Student: The target is an HTH merR-type domain-containing protein from Prevotellaceae: MEITLNQLRNIISASADIGVQRYIKTRDPEDDRIKQEDAKRYLEKMGYQPIMLKRWRRDNLLVPVKMGDSRNSAVWYSLTEIKELIFSLQTHALIMKQ

The starting antibody Fv is: VH: EVQLQQSGAELVKPGASVKLSCTASGFFFDFYLMHWVKQRPEQGLEWIGRIAMKYKIAKYDPKFQGKATITADTSSNTAYLQLSSLTSEDTAVYYCARDSPPLYWGQGTTLTVSS VL: DIVLTQSQKFMSTSVGDRVSVTCKASQNVYSYLAWYQQKPGQSPKALIYSASTRASGVPDRFTGSGSGTDFTLTISNVQSEDLAEYFCQQDYSSLSTFGGGTKLEIK

Predicted complex (target, then binder):
């Protein structure tokens, strides 16, 4: 199975980015939080329709993070978990094209 | 190559329980749904349920609540379907299917429940 | 529960013909509908997903159309190897369901 040098570079880059985000999450989980509306914009940047966030949540492919403030009605996610999900899907799509 | 390998045919007695397995091979299975589907002779496909592999969260068709239990072992990329209190109505071929969309199906496991 | 109805349980046709298999959903499933082919003795294989997208390796004589509640799988230039049962499936709801199936016989 063959991949291009550019595809390899992109995989390495995405893995490094996830590694940094995992470190941030481990040190202080609040620094890894992303609001639902910002997550939708991030999905668009990555080539996914915003509706996919709702479907991933419903399918338990993403689970919202618990907030300590009970008055906060905003839905939050882990940016690390979003990046990991997208990486897995994009890597799988690359493999399936071969 | 992505493949789903299901456990072998089972012959069991009424009242027993059985646990069927489905092992995925390939990359990054943590973020996929694994579905279980029942097919009886001359009958269509019945969706049993699915599991989100990473979080091990299952959902079931109400008809299979209490009959079916879906679990996963992410370290071996294996999903399981346990069927309890077996009756002749449970005699069927059982498929696992990975949701990509679309579904990629395993080869099926034949379960026969007979005295 | 979303019920998918395939009103024709059995269809017969000839090589070279054009046939259409229908699927009606009991409520709006938008475009979250897939079609599967199951040949005798085999596991189902994907034909169409998202109402109209062909799965990898599926010949272009298989076409999916429709949205909402009314969906159609069309097989143009039917070949002898198209002998199979065809199922629709919705994945709009977290409780997925299948249609009852349509058996296609080739004369």
């Amino acid at each position: 199975m063959e991949i291009t040098l550019n595809q390899l570079r992109n995989i390495i880059s995405a893995s490094a980015d996830i590694g940094v985000q995992r470190y941030i999450k481990t040190r202080d989980p609040e620094d890894d939080r992303i609001k639902q509306e910002d997550a939708k914009r991030y999905l668009e940047k990555m080539g996914y329709q915003p509706i996919m966030l709702k479907r991933w949540r419903r399918d338990n492919l993403l689970v919202p993070v618990k907030m300590g403030d009970s008055r906060n009605s905003a839905v939050w996610y882990s940016l690390t978990e979003i990046k990991e999900l997208i990486f897995s899907l994009q890597t799988h799509a690359l493999i399936m094209k071969q | 190559e992505v493949q789903l390998q299901q456990s072998g045919a089972e012959l069991v007695k009424p009242g027993a329980s059985v646990k069927l397995s489905c092992t995925a091979s390939g990359f990054f299975f943590d973020f996929y749904l694994m579905h279980w589907v029942k097919q009886r002779p001359e009958q269509g496909l019945e969706w049993i349920g699915r599991i989100a592999m990473k979080y091990k969260i299952a959902k079931y068709d109400p008809k299979f609540q209490g009959k079916a239990t879906i679990t996963a072992d992410t370290s071996s990329n294996t999903a399981y379907l346990q069927l309890s209190s077996l009756t002749s109505e449970d005699t069927a071929v059982y498929y696992c299917a990975r949701d990509s969309p679309p579904l990629y199906w395993g080869q099926g496991t034949t379960l026969t429940v007979s005295s | 529960d979303i019920v998918l109805t395939q009103s024709q349980k059995f269809m017969s046709t000839s090589v070279g013909d054009r046939v259409s298999v229908t699927c009606k959903a009991s409520q709006n499933v938008y475009s979250y509908l897939a079609w599967y082919q199951q040949k005798p003795g085999q596991s189902p294989k994907a034909l169409i997903y998202s109402a109209s997208t062909r799965a990898s390796g599926v010949p272009d004589r298989f076409t999916g159309s429709g949205s909402g509640t009314d969906f159609t799988l069309t097989i143009s230039n039917v070949q002898s190897e198209d002998l199979a049962e065809y199922f629709c499936q919705q994945d709009y709801s977290s409780l997925s369901t299948f249609g009852g199936g349509t058996k296609l016989e080739i004369k």

With each chain numbered sequentially, where is the site?

Tutor: It is mostly helical: target Arg55, Arg58 and Asp59, then a face running from Glu81 to Met96, with loop residues such as Asn60, Leu61 and Val63. The light chain meets the arginines, and the heavy chain covers most of the rest. All structures and binding changes here are computed, with nothing measured at the bench.

Student: What does heavy-chain Y55W/light-chain Y32R do?

Tutor: It is expected to hurt badly. Heavy-chain Tyr55 lies against target Leu61 and Val63 and hydrogen-bonds to Glu81, while light-chain Tyr32 rests on target Arg55. The variant cannot be placed reliably. Tryptophan may be too bulky, or the new arginine may repel the target's.

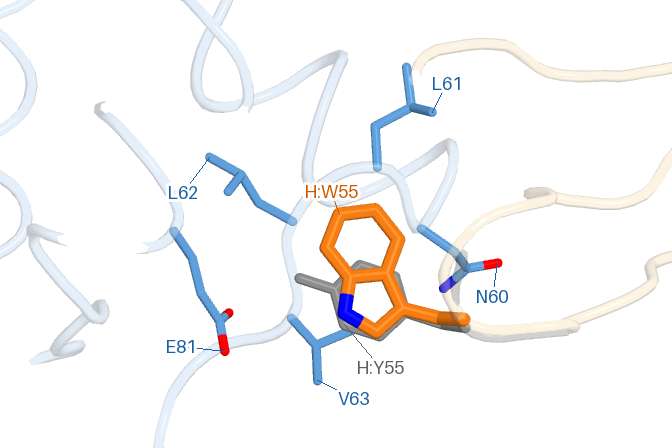
Heavy-chain Y55W (old side chain gray, new orange) is laid onto the earlier pose near target Leu61, Val63 and Glu81 (blue). Dashes in these pictures mark polar contacts in a single prediction; the description keeps to bonds found in a majority of the models.

Student: And heavy-chain F29S?

Tutor: That gives a better predicted binder, which becomes the current lead. Phe29, in CDR-H1, has no stable contact, whereas serine hydrogen-bonds to target Ser88, so a small polar group seems to suit this spot. Heavy-chain Phe31 and Tyr55 also gain packing against target Glu81, though heavy-chain Lys54 loses its salt bridge to target Glu84.

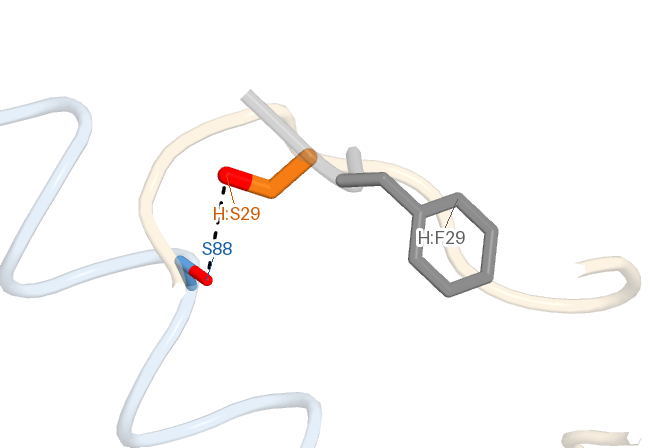
Heavy-chain F29S is shown by target Ser88, with the old binder laid onto the new pose.

Student: How about heavy-chain R50H/light-chain S56E?

Tutor: Predicted binding is much the same, so the current lead stays. Heavy-chain His50 still touches target Asp59 but lacks arginine's hydrogen bonds to Asp59 and Asn60. Light-chain Glu56 trades serine's bonds to the target backbone at Met96 through Gln98 for packing. These bonds appear dispensable.

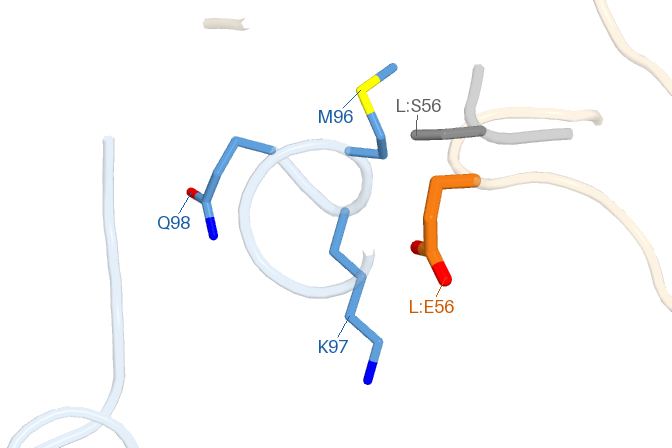
Light-chain S56E is shown beside target Met96, Lys97 and Gln98.

Student: What comes of heavy-chain Y32E/light-chain S93D?

Tutor: The pair is expected to hurt. Heavy-chain position 32 grazes target Leu61 before and after, now also His92, and light-chain Asp93 only skims target Arg58, as serine does. Neither acid finds a salt bridge, and heavy-chain Tyr55 loses its packing with target Glu81. Charge beside a leucine could be costly.

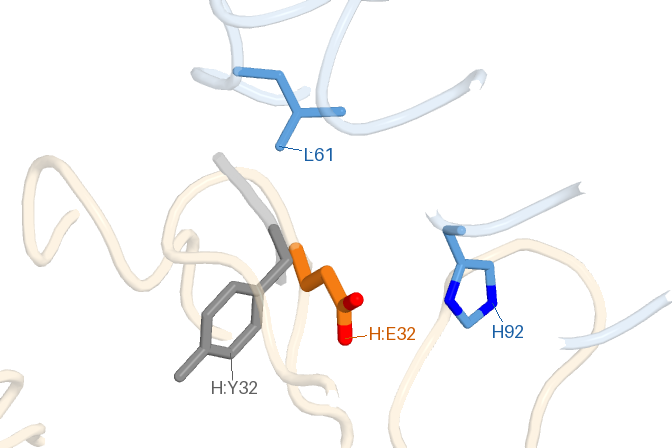
Heavy-chain Y32E is shown near target Leu61 and His92.

Student: What about heavy-chain K54R/S100T?

Tutor: This round is expected to help, and both replacements enter the current lead. In CDR-H2, Arg54 forms the salt bridge to target Glu84 that lysine had lost, plausibly through its longer reach. In CDR-H3, Thr100 gives up serine's hydrogen bond to target His92, but heavy-chain Tyr104 now makes one. Neither replacement can take sole credit.

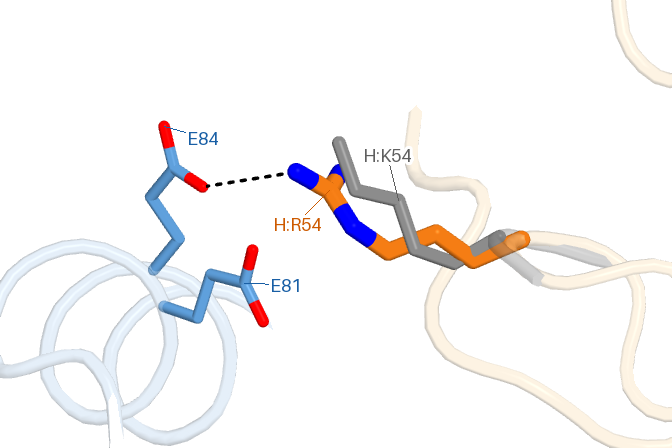
Heavy-chain K54R is shown with target Glu81 and Glu84.

Student: And heavy-chain I57L/light-chain S93F?

Tutor: The result is a poorer predicted binder. Heavy-chain Leu57 sits against target Asn60 just as isoleucine does, and light-chain Phe93, like serine, hardly reaches target Arg58. The contacts don't explain the drop.

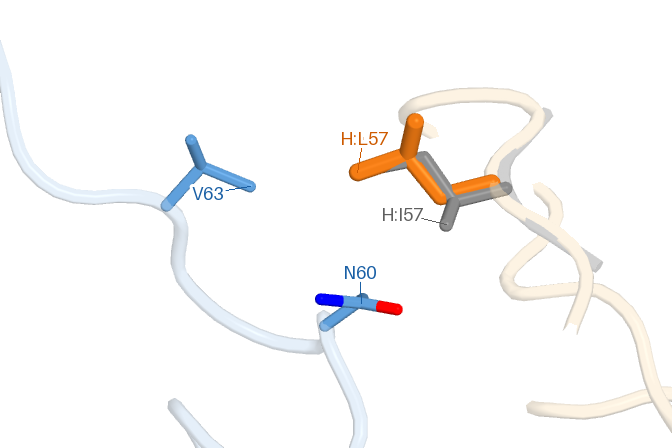
Heavy-chain I57L is shown near target Asn60 and Val63.

Student: How does heavy-chain F28P/Y55H fare?

Tutor: It is a better predicted binder and takes over as the current lead. Position 28 makes no lasting contact either way, though proline might stiffen the loop. His55 sheds some of tyrosine's packing but still touches target Val63 and hydrogen-bonds to Glu81. Heavy-chain Arg54 now bridges to target Glu81 as well as Glu84, perhaps because the smaller ring leaves room, and light-chain Tyr49 gains contact with target Met96.

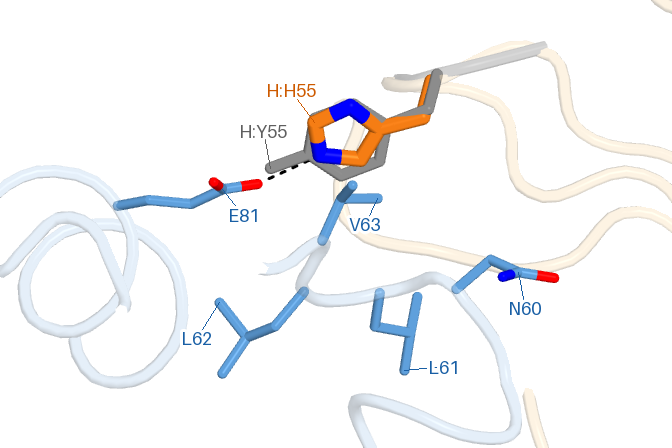
Heavy-chain Y55H is shown among target Leu61, Leu62, Val63 and Glu81.

Student: What does light-chain S94W change?

Tutor: Little, in predicted binding. Serine and tryptophan both lie against target Arg58, and the large ring finds no further partner, so this CDR-L3 position seems to have room to spare.

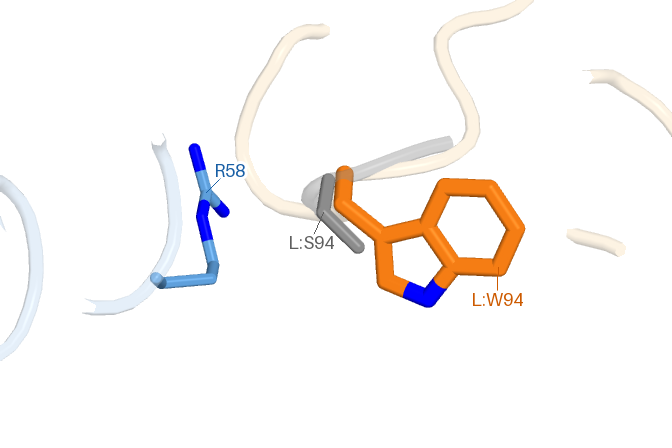
Light-chain S94W is shown next to target Arg58.

Student: And heavy-chain R54K/light-chain S94E?

Tutor: It is expected to neither help nor hurt. Heavy-chain Lys54 only brushes target Glu81 and Glu84, losing the salt bridges, while light-chain Glu94 rests against target Arg58 without forming one. Either the bridges matter less than they appear to, or the glutamate compensates.

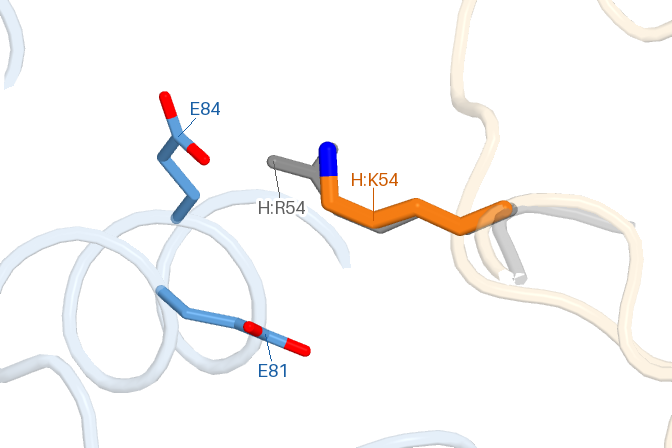
Heavy-chain R54K is shown beside target Glu81 and Glu84.

Student: What happens with heavy-chain Y32S/light-chain Y49R?

Tutor: Predicted binding is poorer. Heavy-chain Ser32 still grazes target Leu61, but light-chain Arg49, in the framework, loses tyrosine's contact with target Met96. Heavy-chain Phe27 also leaves target Thr91 and Ile95, and heavy-chain Leu103 leaves Met96. Thinner cover over this largely hydrophobic patch may be the cause.

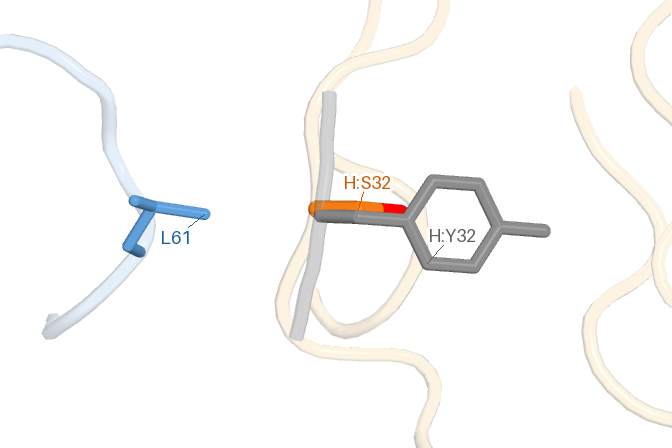
Heavy-chain Y32S is shown near target Leu61.

Student: How about heavy-chain L103I/light-chain Y92S?

Tutor: The prediction holds level. Heavy-chain Ile103 loses leucine's contact with target Met96, as does light-chain Tyr49, so that packing alone seems expendable. Light-chain Ser92 keeps the hydrogen bond to target Arg58 but not the one to Arg55. Both come from the binder's backbone, which may explain why a smaller side chain is tolerated.

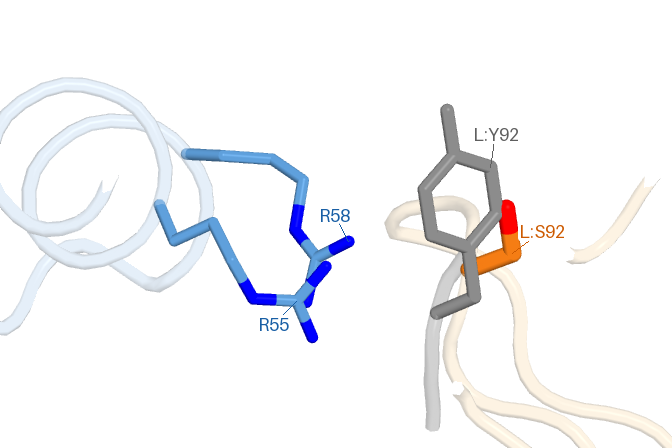
Light-chain Y92S is shown with target Arg55 and Arg58.

Student: And heavy-chain F27G/Y32K?

Tutor: That makes a far poorer predicted binder. Phe27 covers target Thr91, His92 and Ile95, and glycine has no side chain to do so. Lys32 just skims target Leu61 and His92. The pose shifts, breaking the link from heavy-chain Ser29 to target Ser88 and from heavy-chain Arg54 to target Glu81. Phe27 looks like an anchor, though the lysine may share the blame.

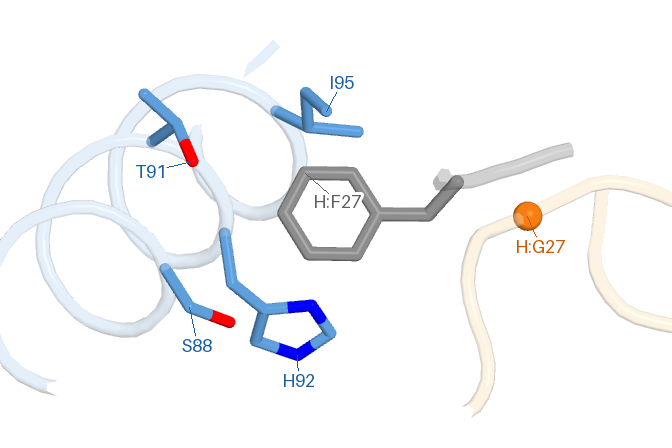
Heavy-chain F27G is shown against target Ser88, Thr91, His92 and Ile95.

Student: What does heavy-chain Y32L/R50M do?

Tutor: It is expected to hurt severely. Met50 keeps arginine's contact with target Asp59 but loses its charge and its hydrogen bond to target Asn60. Leu32 lightly touches target Leu61 and Leu89. Despite new contacts elsewhere, heavy-chain Ser29 and Tyr104 lose their bonds to target Ser88 and His92. Since histidine at heavy-chain 50 was tolerated, I suspect the missing Tyr32, whose ring may support the surrounding loops.

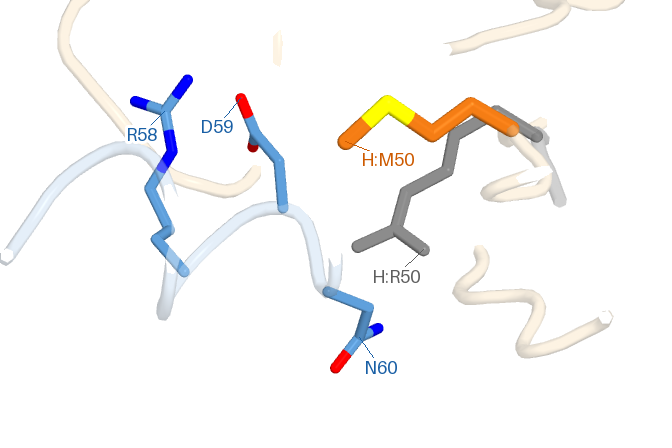
Heavy-chain R50M is shown by target Arg58, Asp59 and Asn60.

Student: And light-chain Y49E/D91T?

Tutor: No real change is predicted. Glu49 loses tyrosine's contact with target Met96, and heavy-chain Leu103 lets go of it too. Thr91 preserves aspartate's hydrogen bonds to target Arg55 and Arg58, as these use the light chain's backbone.

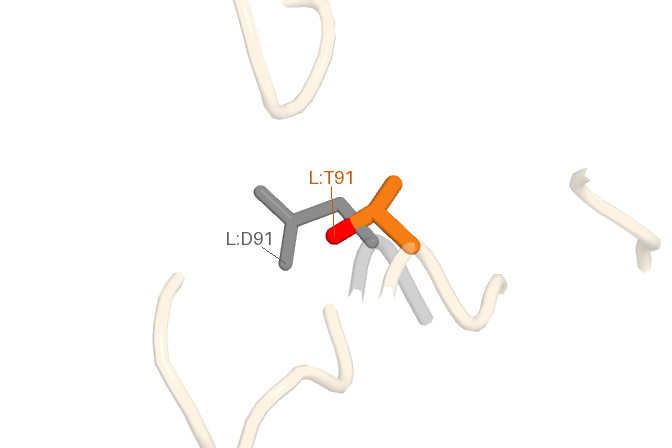
Light-chain D91T is shown with no target residue close enough to draw.

Student: What about light-chain S31K?

Tutor: It is an equally good predicted binder, so the current lead remains. Neither serine nor lysine at this CDR-L1 position makes a stable contact with the target.

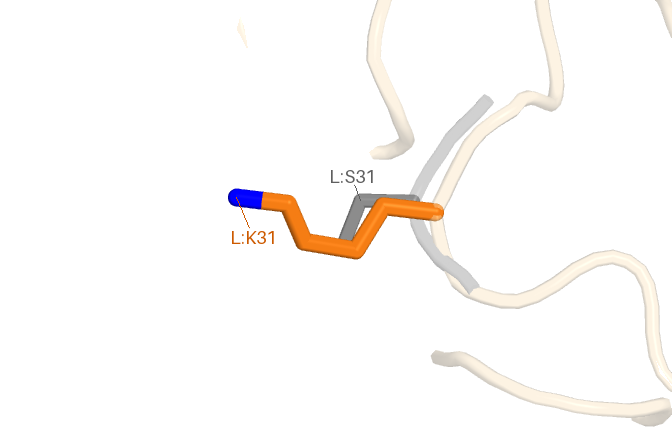
Light-chain S31K is shown with no target residue within drawing range.

Student: How does heavy-chain F31D turn out?

Tutor: It is expected to hurt. Phe31 spreads across target Glu81, Glu84, Leu85 and Ser88. Aspartate gains a hydrogen bond to Ser88 but loses contact with both glutamates, and heavy-chain Arg54 loses its bridge to target Glu81. A short, negative side chain probably fits poorly beside these acids.

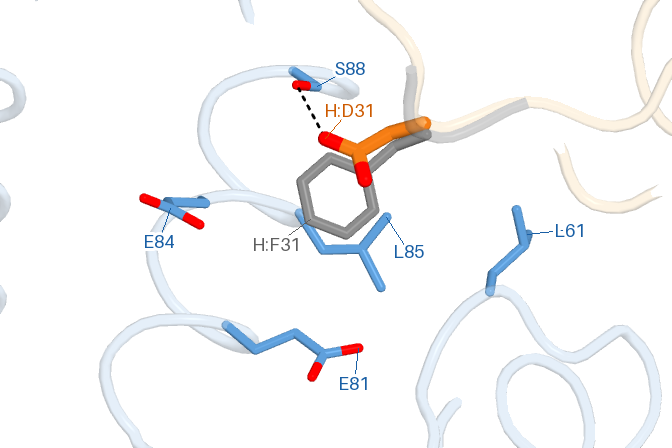
Heavy-chain F31D is shown among target Glu81, Glu84, Leu85 and Ser88.

Student: And heavy-chain A52H?

Tutor: Predicted binding falls steeply. Ala52 tucks against target Asn60, and with histidine no trustworthy pose emerges. The likely reason is that a ring cannot fit where a methyl group does.

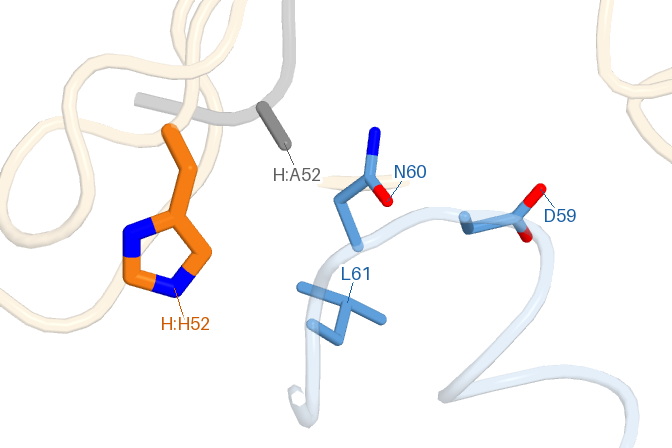
Heavy-chain A52H is shown near target Asp59, Asn60 and Leu61.

Student: What of heavy-chain R54K/H55Y?

Tutor: This is a poorer predicted binder. Tyr55 keeps the hydrogen bond to target Glu81 and adds packing against Leu61, Leu62 and Glu81, but Lys54 forms no salt bridge, and heavy-chain Phe31 loses touch with target Glu81. The same lysine was tolerated alongside His55, which points to the tyrosine or the combination, though that variant also carried light-chain S94E.

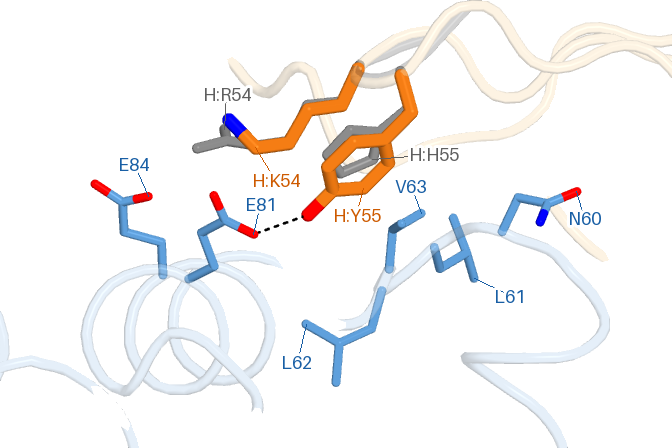
Heavy-chain R54K/H55Y is shown with target Leu61, Val63, Glu81 and Glu84.

Student: Which design is best overall?

Tutor: The one carrying heavy-chain F28P/F29S/K54R/Y55H/S100T, with the light chain unchanged. It is a far better predicted binder than the start, with a confidently modelled interface: VH: EVQLQQSGAELVKPGASVKLSCTASGFPSDFYLMHWVKQRPEQGLEWIGRIAMRHKIAKYDPKFQGKATITADTSSNTAYLQLSSLTSEDTAVYYCARDTPPLYWGQGTTLTVSS VL: DIVLTQSQKFMSTSVGDRVSVTCKASQNVYSYLAWYQQKPGQSPKALIYSASTRASGVPDRFTGSGSGTDFTLTISNVQSEDLAEYFCQQDYSSLSTFGGGTKLEIK

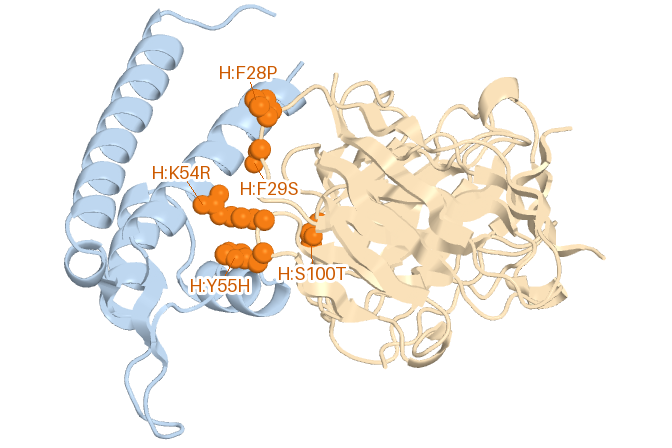
The final complex shows the target in pale blue, the binder in pale orange and the side chains changed from the start as orange spheres.

Student: So what does this target want from a binder?

Tutor: The predictions favor a heavy chain that covers the helical face with aromatic rings: Phe31 over target Glu81 through Ser88 and, probably, Phe27 over target Thr91, His92 and Ile95. Between them, they favor a small hydrogen-bonding residue, heavy-chain Ser29, facing target Ser88. Heavy-chain 52 should stay small against target Asn60, and heavy-chain Arg54 with His55 is the preferred pairing at target Glu81 and Glu84.

They argue against bulk at heavy-chain 52 and possibly 55, and against an acid at heavy-chain 31. Heavy-chain Tyr32 is best kept, since every variant lacking it fares worse, although each has another replacement too. The light chain looks more forgiving: it holds target Arg55 and Arg58 largely through its backbone, and no added charge or bulk tried there brings a predicted gain.